The target is a bacterial DUF4351 domain-containing protein.

Target sequence: MELEEMLGRKRQEEGRVQGRQEGRVELLTKLLRLKFGALDAETERRVQGADEVELDRWAERVLTAERLADVFA

Starting minibinder sequence: SSGLSEEAIEAIADYLVENGYLDPEDEESEDLLEEIFEHADPIIVAMLMVYFKIAKAFGAEEEYVEVVRNAPDDEALEEELEALVDEAKEEAAA

This is the structural model for those sequences.
């Protein structure tokens, strides 16, 4: 009970401390750059302004999207 | 528990198999899928999948699994996966 417990505890703490939103935004931005290459300023602003529901939805789409636009559709 | 929907889980598995990242008859692929789907945070799962694609492209699947199993928290996991990719890119450029 090592990685799963640590990730589960981290997620629970993040649910209690909504101020961690900024870290999640930065991670999603990095993942988009890794998968799709450089992002334009509009895309970076869109991710920067996302709420928790949008971040989760877009994260799920990063997994399967073929194009950057498919993440945001 | 998972932060991913059942629909997303199935789509992810189909995507990975269709694009040659996983072989559904391969025992190592099944182990990796199980680890990925036990995470609760969709963003962490996305991180795991994006870095796995890169690690696989460089033939570093064993190193990737070791990082995922041993990282003590999400920050360490991200840092160690990033280091893995940086090292793999350096070796490829040599």
């Amino acid at each position: 009970m090592e990685l799963e417990e640590m990730l589960g505890r981290k997620r629970q703490e993040e649910g209690r401390v909504q101020g961690r939103q900024e870290g999640r935004v930065e991670l999603l931005t990095k993942l988009l750059r890794l998968k799709f290459g450089a992002l334009d300023a509009e895309t970076e602003r869109r991710v920067q302004g996302a709420d928790e529901v949008e971040l989760d939805r877009w994260a799920e789409r990063v997994l399967t999207a073929e194009r950057l636009a498919d993440v945001f559709a | 528990s998972s932060g991913l929907s059942e629909e997303a889980i199935e789509a992810i598995a189909d995507y990975l198999v269709e694009n040659g990242y996983l072989d559904p008859e391969d025992e190592e692929s099944e182990d990796l899928l199980e680890e990925i789907f036990e995470h609760a945070d969709p963003i962490i799962v996305a991180m795991l999948m994006v870095y796995f694609k890169i690690a696989k492209a460089f033939g570093a699947e064993e190193e990737y699994v070791e990082v995922v199993r041993n990282a003590p928290d999400d920050e360490a996991l991200e840092e160690e996966l990033e280091a893995l990719v940086d090292e793999a890119k350096e070796e490829a450029a040599a």

All structures and binding effects described here are computed, and none has been measured.

## Mutant 1: Glu78 to Val

Should the edit Glu78 to Val be made, recognition of the target is predicted to deteriorate. Glu78, in the binder's sixth helix, rests against target Leu27 and forms a salt bridge with target Lys30. Valine is shorter and uncharged, so it loses the bridge and only grazes Leu27, which probably explains the decline. The starting design remains the best design so far.

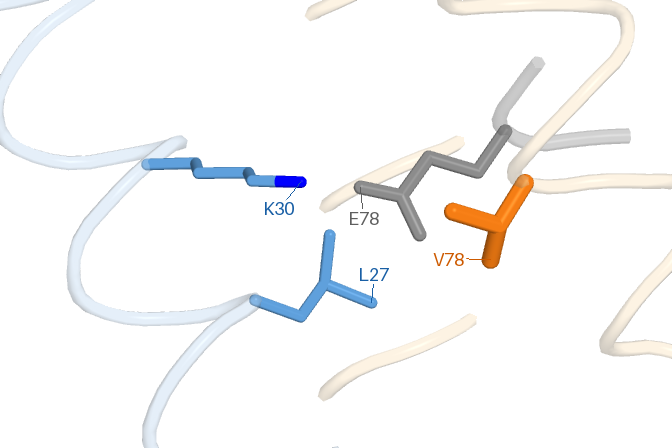
Glu78 to Val beside target Leu27 and Lys30, with the old side chain in gray, the new one in orange and target residues in blue. Each close-up shows one of several predicted models, with close polar atoms joined by dashes; only those that persist from model to model count as bonds in the text.

## Mutant 2: Asp26 to Tyr

The Asp26 to Tyr mutant is expected to bind more avidly than the best design so far. Neither residue at this position in the second helix makes steady contact with the target, but the pose shifts. Binder Phe37 now packs against target Leu63, while binder Ile12 leaves Leu63 and binder Leu4 leaves target Glu60. The benefit appears indirect, perhaps arising from this new seating. Tyr26 is carried forward.

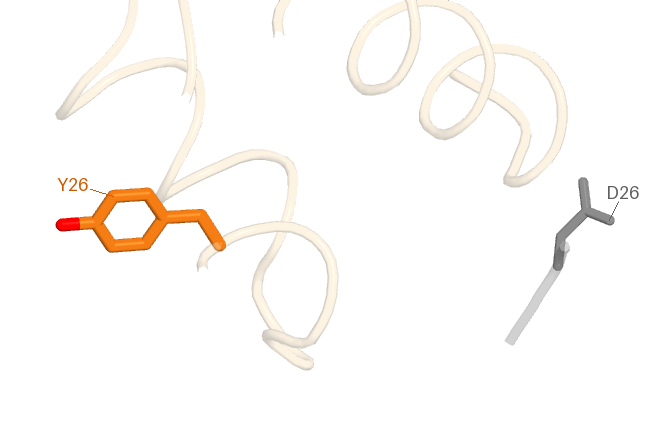
Asp26 to Tyr, with the old binder laid onto the new pose and no target residue close enough to draw.

## Mutant 3: Ala46 to Val and Glu78 to Tyr

Carrying Ala46 to Val and Glu78 to Tyr, the binder is severely impaired in predicted binding relative to the best design so far. Ala46, in the fourth helix, normally sits against target Ala59, and Glu78 pairs with target Lys30. The mutant cannot be placed on the target with confidence, so its contacts are unknown. A branched valine might crowd the first site and tyrosine gives up the charge at the second, but their effects cannot be separated. Neither is kept.

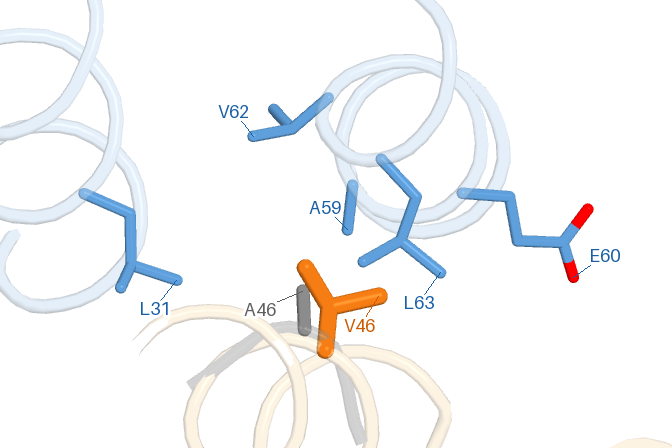
Ala46 to Val, shown with target Leu31, Ala59, Glu60, Val62 and Leu63.

## Mutant 4: Tyr64 to Phe

Should Tyr64 to Phe be introduced, modelled recognition of the target continues essentially unaltered. The edit removes a hydroxyl in the fifth helix, where neither ring has a steady target contact. Elsewhere, binder Asp41 loses a salt bridge with target Arg20 at no evident cost, suggesting that this pairing is dispensable. Tyr64 stays.

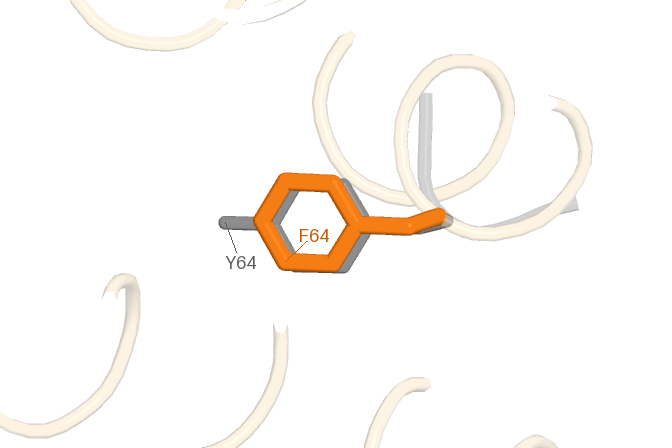
Tyr64 to Phe, with no target residue near enough to draw.

## Mutant 5: Asp41 to Trp

The Asp41 to Trp mutant is predicted to bind far less avidly than the best design so far. From the loop preceding the fourth helix, Asp41 forms salt bridges with target Arg20 and Arg24, although it also lies near the like-charged target Asp56. Tryptophan packs against Arg24 and hydrogen bonds to Asp56, while binder Ile43 trades target Leu55 for Leu28. These new contacts apparently cannot make up for the lost charge pairing and the disturbed packing next door. The edit is dropped.

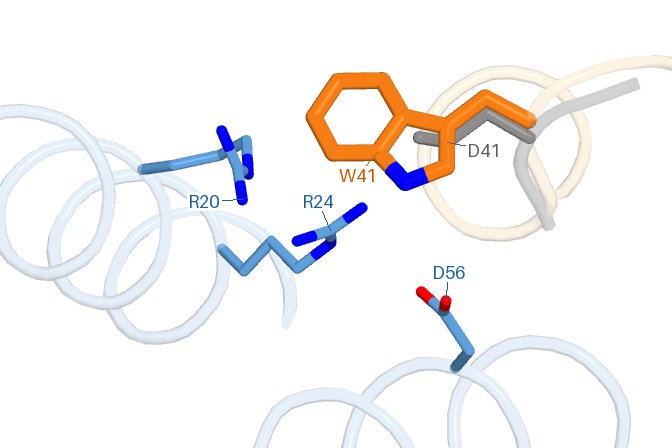
Asp41 to Trp among target Arg20, Arg24 and Asp56.

## Mutant 6: Pro42 to Arg and Glu78 to Ala

With Pro42 to Arg and Glu78 to Ala, the binder is impaired in computed binding compared with the best design so far. Pro42 begins the fourth helix and packs against target Asp56. Arginine keeps that contact and adds a salt bridge to target Glu60, and binder Asp41 is no longer close to Asp56. Ala78, however, loses hold of target Lys30. That loss echoes the valine mutant and may outweigh the gains, though arginine could have costs of its own. Both edits are discarded.

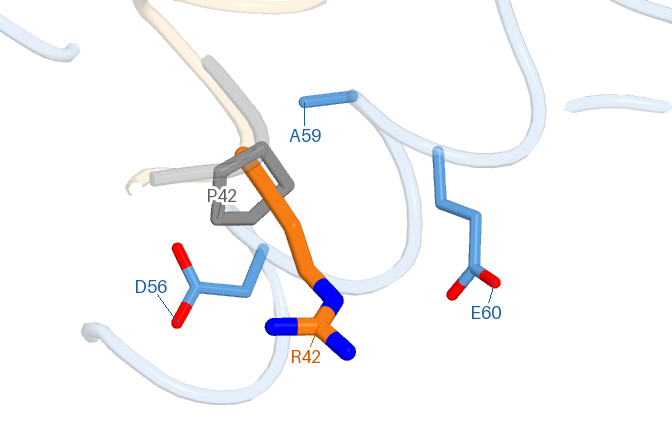
Pro42 to Arg beside target Asp56, Ala59 and Glu60.

## Mutant 7: Ala40 to Gly and Glu82 to Gln

Should Ala40 to Gly and Glu82 to Gln be made together, recognition of the target is expected to improve. Binder position 40 lies in a loop and has no steady target contact with either residue. In the sixth helix, Gln82 packs against target Lys30 where glutamate had formed a salt bridge. Binder Asp41 also loses its unfavorable proximity to target Asp56. Glycine's flexibility may let the loop settle better, but neither edit can be credited alone. Both are carried forward.

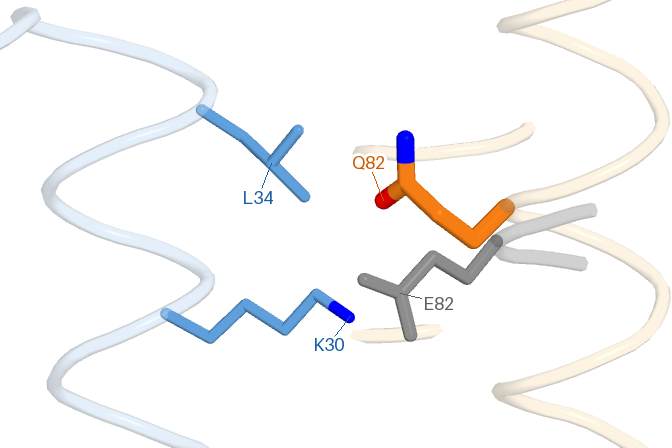
Glu82 to Gln near target Lys30 and Leu34.

## Mutant 8: Tyr64 to Phe

The Tyr64 to Phe mutant, now made alongside Gly40 and Gln82, is predicted to bind much as the best design so far does. Again, neither aromatic side chain engages the target. The same result in two backgrounds suggests that this hydroxyl matters little to the interface. Tyrosine is retained.

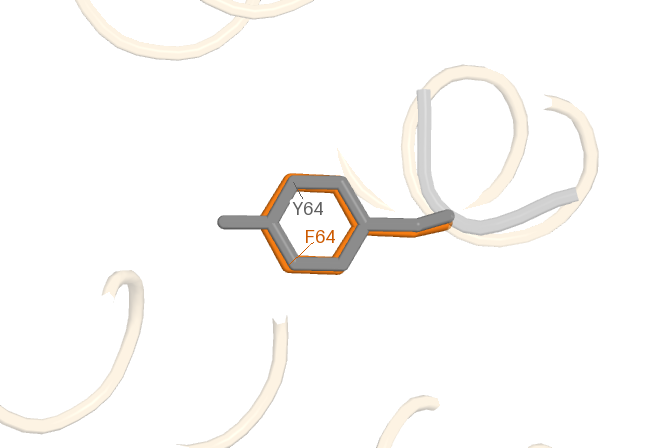
Tyr64 to Phe, with no target residue within drawing range.

## Mutant 9: Pro42 to His

Carrying Pro42 to His, the binder is about unchanged in predicted binding relative to the best design so far. Proline at this stage packs against target Asp56 and Glu60. Histidine preserves both contacts, hydrogen bonds to Asp56 and reaches target Ala59, but binder Ala46 loses its own contact with Ala59. Gains and losses may cancel, a reminder that an added hydrogen bond need not improve a design. Pro42 stays.

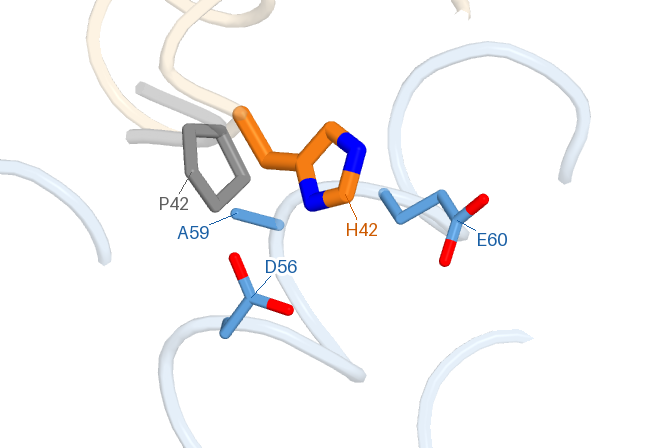
Pro42 to His against target Asp56, Ala59 and Glu60.

## Mutant 10: Pro42 to Glu and Glu78 to Asp

Should Pro42 to Glu and Glu78 to Asp be combined, computed recognition of the target deteriorates sharply. No reliable pose emerges. Glutamate would put a negative charge where proline meets the acidic target residues Asp56 and Glu60, making repulsion plausible. Aspartate keeps the charge facing target Lys30 but shortens its reach. This mutant alone cannot show which edit matters more, and neither is adopted.

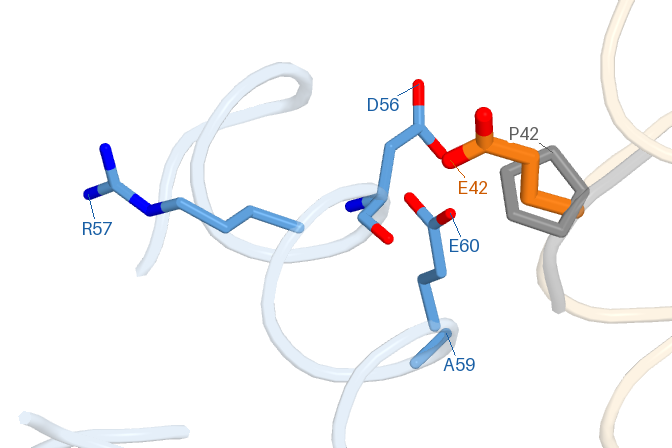
Pro42 to Glu, shown with target Asp56, Arg57, Ala59 and Glu60.

## Mutant 11: Phe37 to Leu

The Phe37 to Leu mutant is expected to bind less avidly than the best design so far. Phe37 reaches from the third helix to target Leu63, whereas the smaller leucine makes no steady target contact. Near the binder's N-terminus, Leu4 now packs against target Glu60 and Ser5 hydrogen bonds to it. These contacts seem a poor substitute for an aromatic ring covering a hydrophobic side chain. Phe37 is retained.

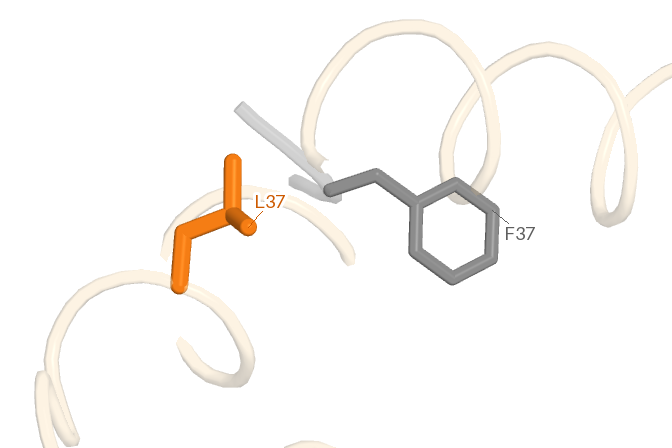
Phe37 to Leu, with the old binder laid onto the new pose and no target residue close enough to draw.

## Mutant 12: Asp41 to Asn

Bearing Asp41 to Asn, the binder is impaired in modelled binding against the best design so far. Asparagine is nearly the same size as aspartate but is neutral, and the salt bridge to target Arg24 dwindles to a glancing contact. With bulk largely ruled out, this points more clearly than tryptophan did to the value of the negative charge. Asp41 stays.

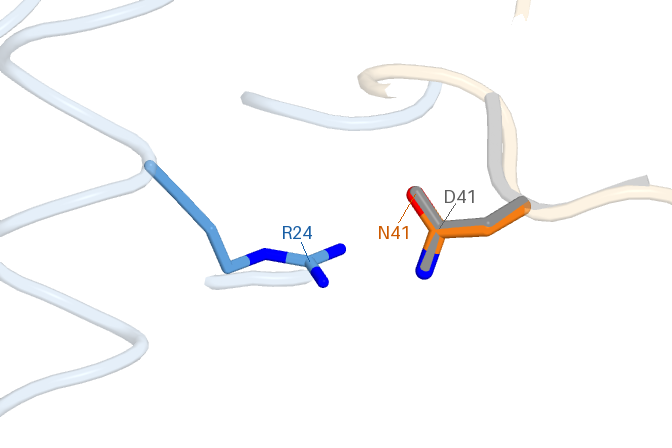
Asp41 to Asn beside target Arg24.

## Mutant 13: Ala46 to Phe

Should Ala46 to Phe be made, recognition of the target is predicted to deteriorate greatly. Alanine's methyl group meets target Ala59. The ring instead reaches target Leu28, Leu31, Lys35, Val62 and Leu63, while binder Pro42 gains contact with Ala59 and binder Val45 with Leu63. Although contacts multiply, the likely reading is that the ring is too big and forces a poorer fit between the helices. The edit is set aside.

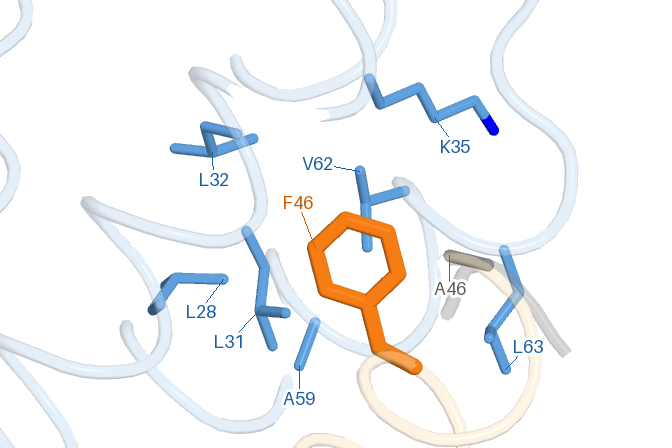
Ala46 to Phe among target Leu28, Leu31, Lys35, Ala59, Val62 and Leu63.

## Mutant 14: Leu33 to Glu

The Leu33 to Glu mutant is predicted to bind more avidly than the best design so far. The edit swaps a hydrophobic side chain for a charged one in the binder's third helix. Neither touches the target steadily, so the contacts do not explain the gain. Glu33 is carried forward.

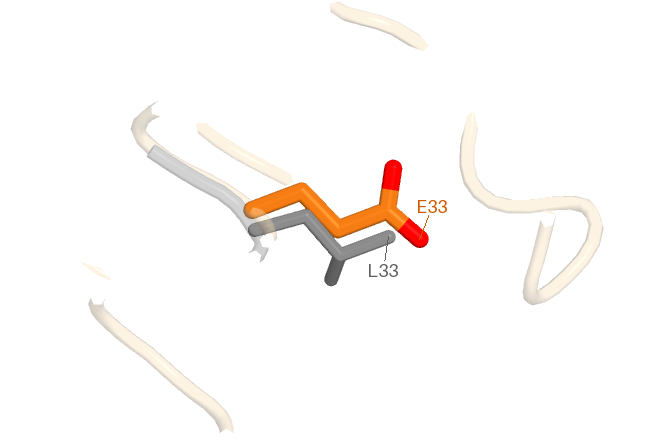
Leu33 to Glu, with no target residue near enough to draw.

## Mutant 15: Ala46 to Leu and Gln82 to Leu

Carrying Ala46 to Leu and Gln82 to Leu, the binder is impaired in predicted binding relative to the best design so far. Leu46 keeps the contact with target Ala59 and extends to target Leu31, Val62 and Leu63. Gln82 by now only brushes target Leu34, and leucine there has no steady contact. Crowding at position 46 would fit the phenylalanine result, although the second edit may contribute. Neither is kept.

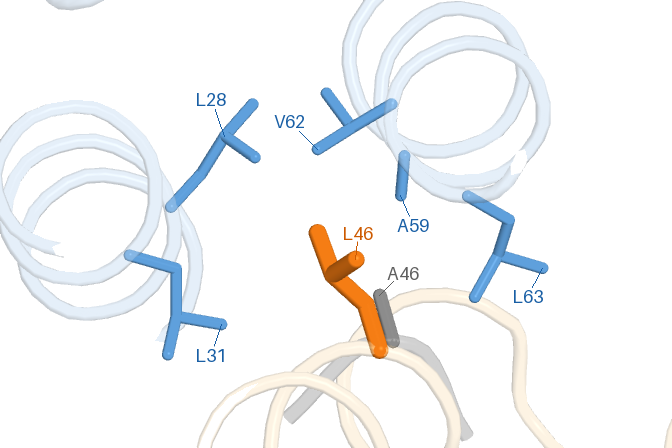
Ala46 to Leu among target Leu28, Leu31, Ala59, Val62 and Leu63.

## Mutant 16: Asp41 to Asn and Pro42 to Leu

Should Asp41 to Asn be paired with Pro42 to Leu, modelled recognition of the target deteriorates steeply. Asn41 again gives up the salt bridge to target Arg24, and Leu42 touches target Asp56 but not Glu60. Binder Ile43 slips off target Leu55, while binder Ala46 gains contact with target Leu63. The decline exceeds that with Asn41 alone, suggesting an added cost from leucine, though that earlier mutant lacked Glu33. Both edits are dropped.

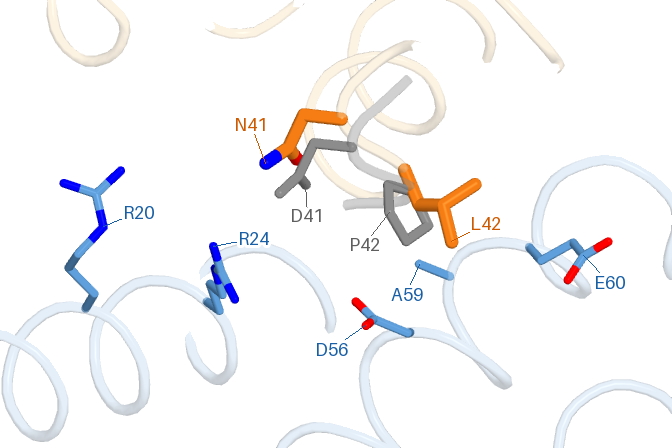
Asp41 to Asn and Pro42 to Leu near target Arg20, Arg24, Asp56, Ala59 and Glu60.

## Mutant 17: Ala46 to Arg

The Ala46 to Arg mutant is expected to bind far less avidly than the best design so far. No trustworthy pose is found. Arginine would bring a long, charged side chain to the close, largely nonpolar site at target Ala59. Every mutant that enlarges Ala46 has fared worse, which suggests that space is the shared problem, with charge a possible further burden here. Ala46 stays.

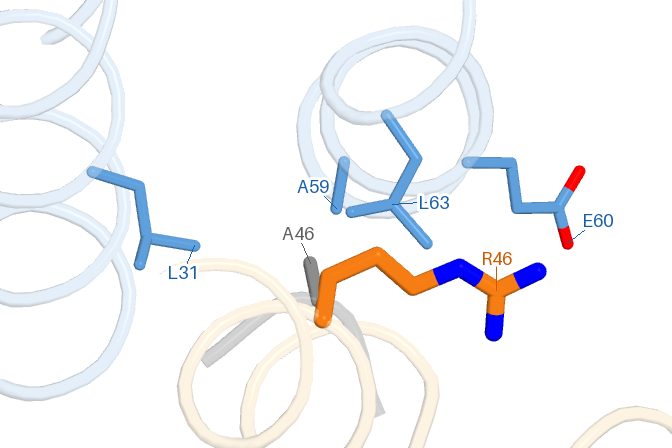
Ala46 to Arg, shown with target Leu31, Ala59, Glu60 and Leu63.

## Mutant 18: Glu78 to Asp

With Glu78 to Asp, the binder is essentially unchanged in computed binding from the best design so far. Aspartate keeps both the packing and the salt bridge with target Lys30, and binder Tyr51 and Gln82 gain hydrogen bonds to that lysine. Charge therefore seems to matter more than length here. This tolerance also points to Pro42 to Glu as the likelier liability in mutant 10, although the backgrounds differ. Glu78 is retained.

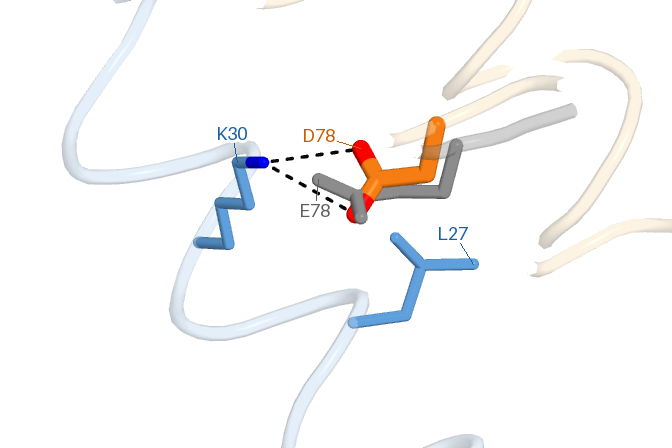
Glu78 to Asp beside target Leu27 and Lys30.

## What the target wants from a binder

The best design overall is mutant 14, which carries Asp26 to Tyr, Leu33 to Glu, Ala40 to Gly and Glu82 to Gln. Its interface is modelled with confidence, and it is predicted to bind far better than the starting design.

Final sequence: SSGLSEEAIEAIADYLVENGYLDPEYEESEDLEEEIFEHGDPIIVAMLMVYFKIAKAFGAEEEYVEVVRNAPDDEALEEELQALVDEAKEEAAA

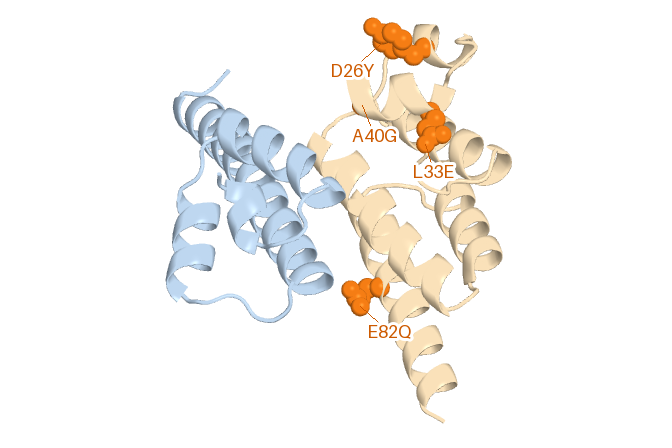
The final complex, with the target in pale blue, the binder in pale orange and side chains that differ from the start as orange spheres.

The predictions favor a hydrophobic binder helix laid against the target's leucine-rich helical surface. Binder Ile43 packs against target Arg24, Leu27, Leu55 and Ala59, and binder Met47 against Leu27 and Leu31. Binder Val50 meets target Leu31 and Leu34, binder Tyr51 and Ile54 also cover Leu34, and binder Met49 meets target Leu63. These positions are never edited, so their importance is inferred from the structure alone.

Around this core, the predictions favor a small alanine at binder position 46 facing target Ala59, and a large aromatic side chain at 37 to reach target Leu63. They also favor acidic residues opposite the target's positive charges: Asp41 for Arg24, and glutamate or aspartate at 78 for Lys30. Proline or histidine suits binder position 42, beside target Asp56 and Glu60.

The edits to avoid are those that enlarge Ala46, shrink Phe37, neutralize position 41 or 78, or, less certainly, put an acid or leucine at 42. The predicted gains come from edits outside the core, mostly with no steady target contact, so the models favor preserving the central fit while varying its surroundings.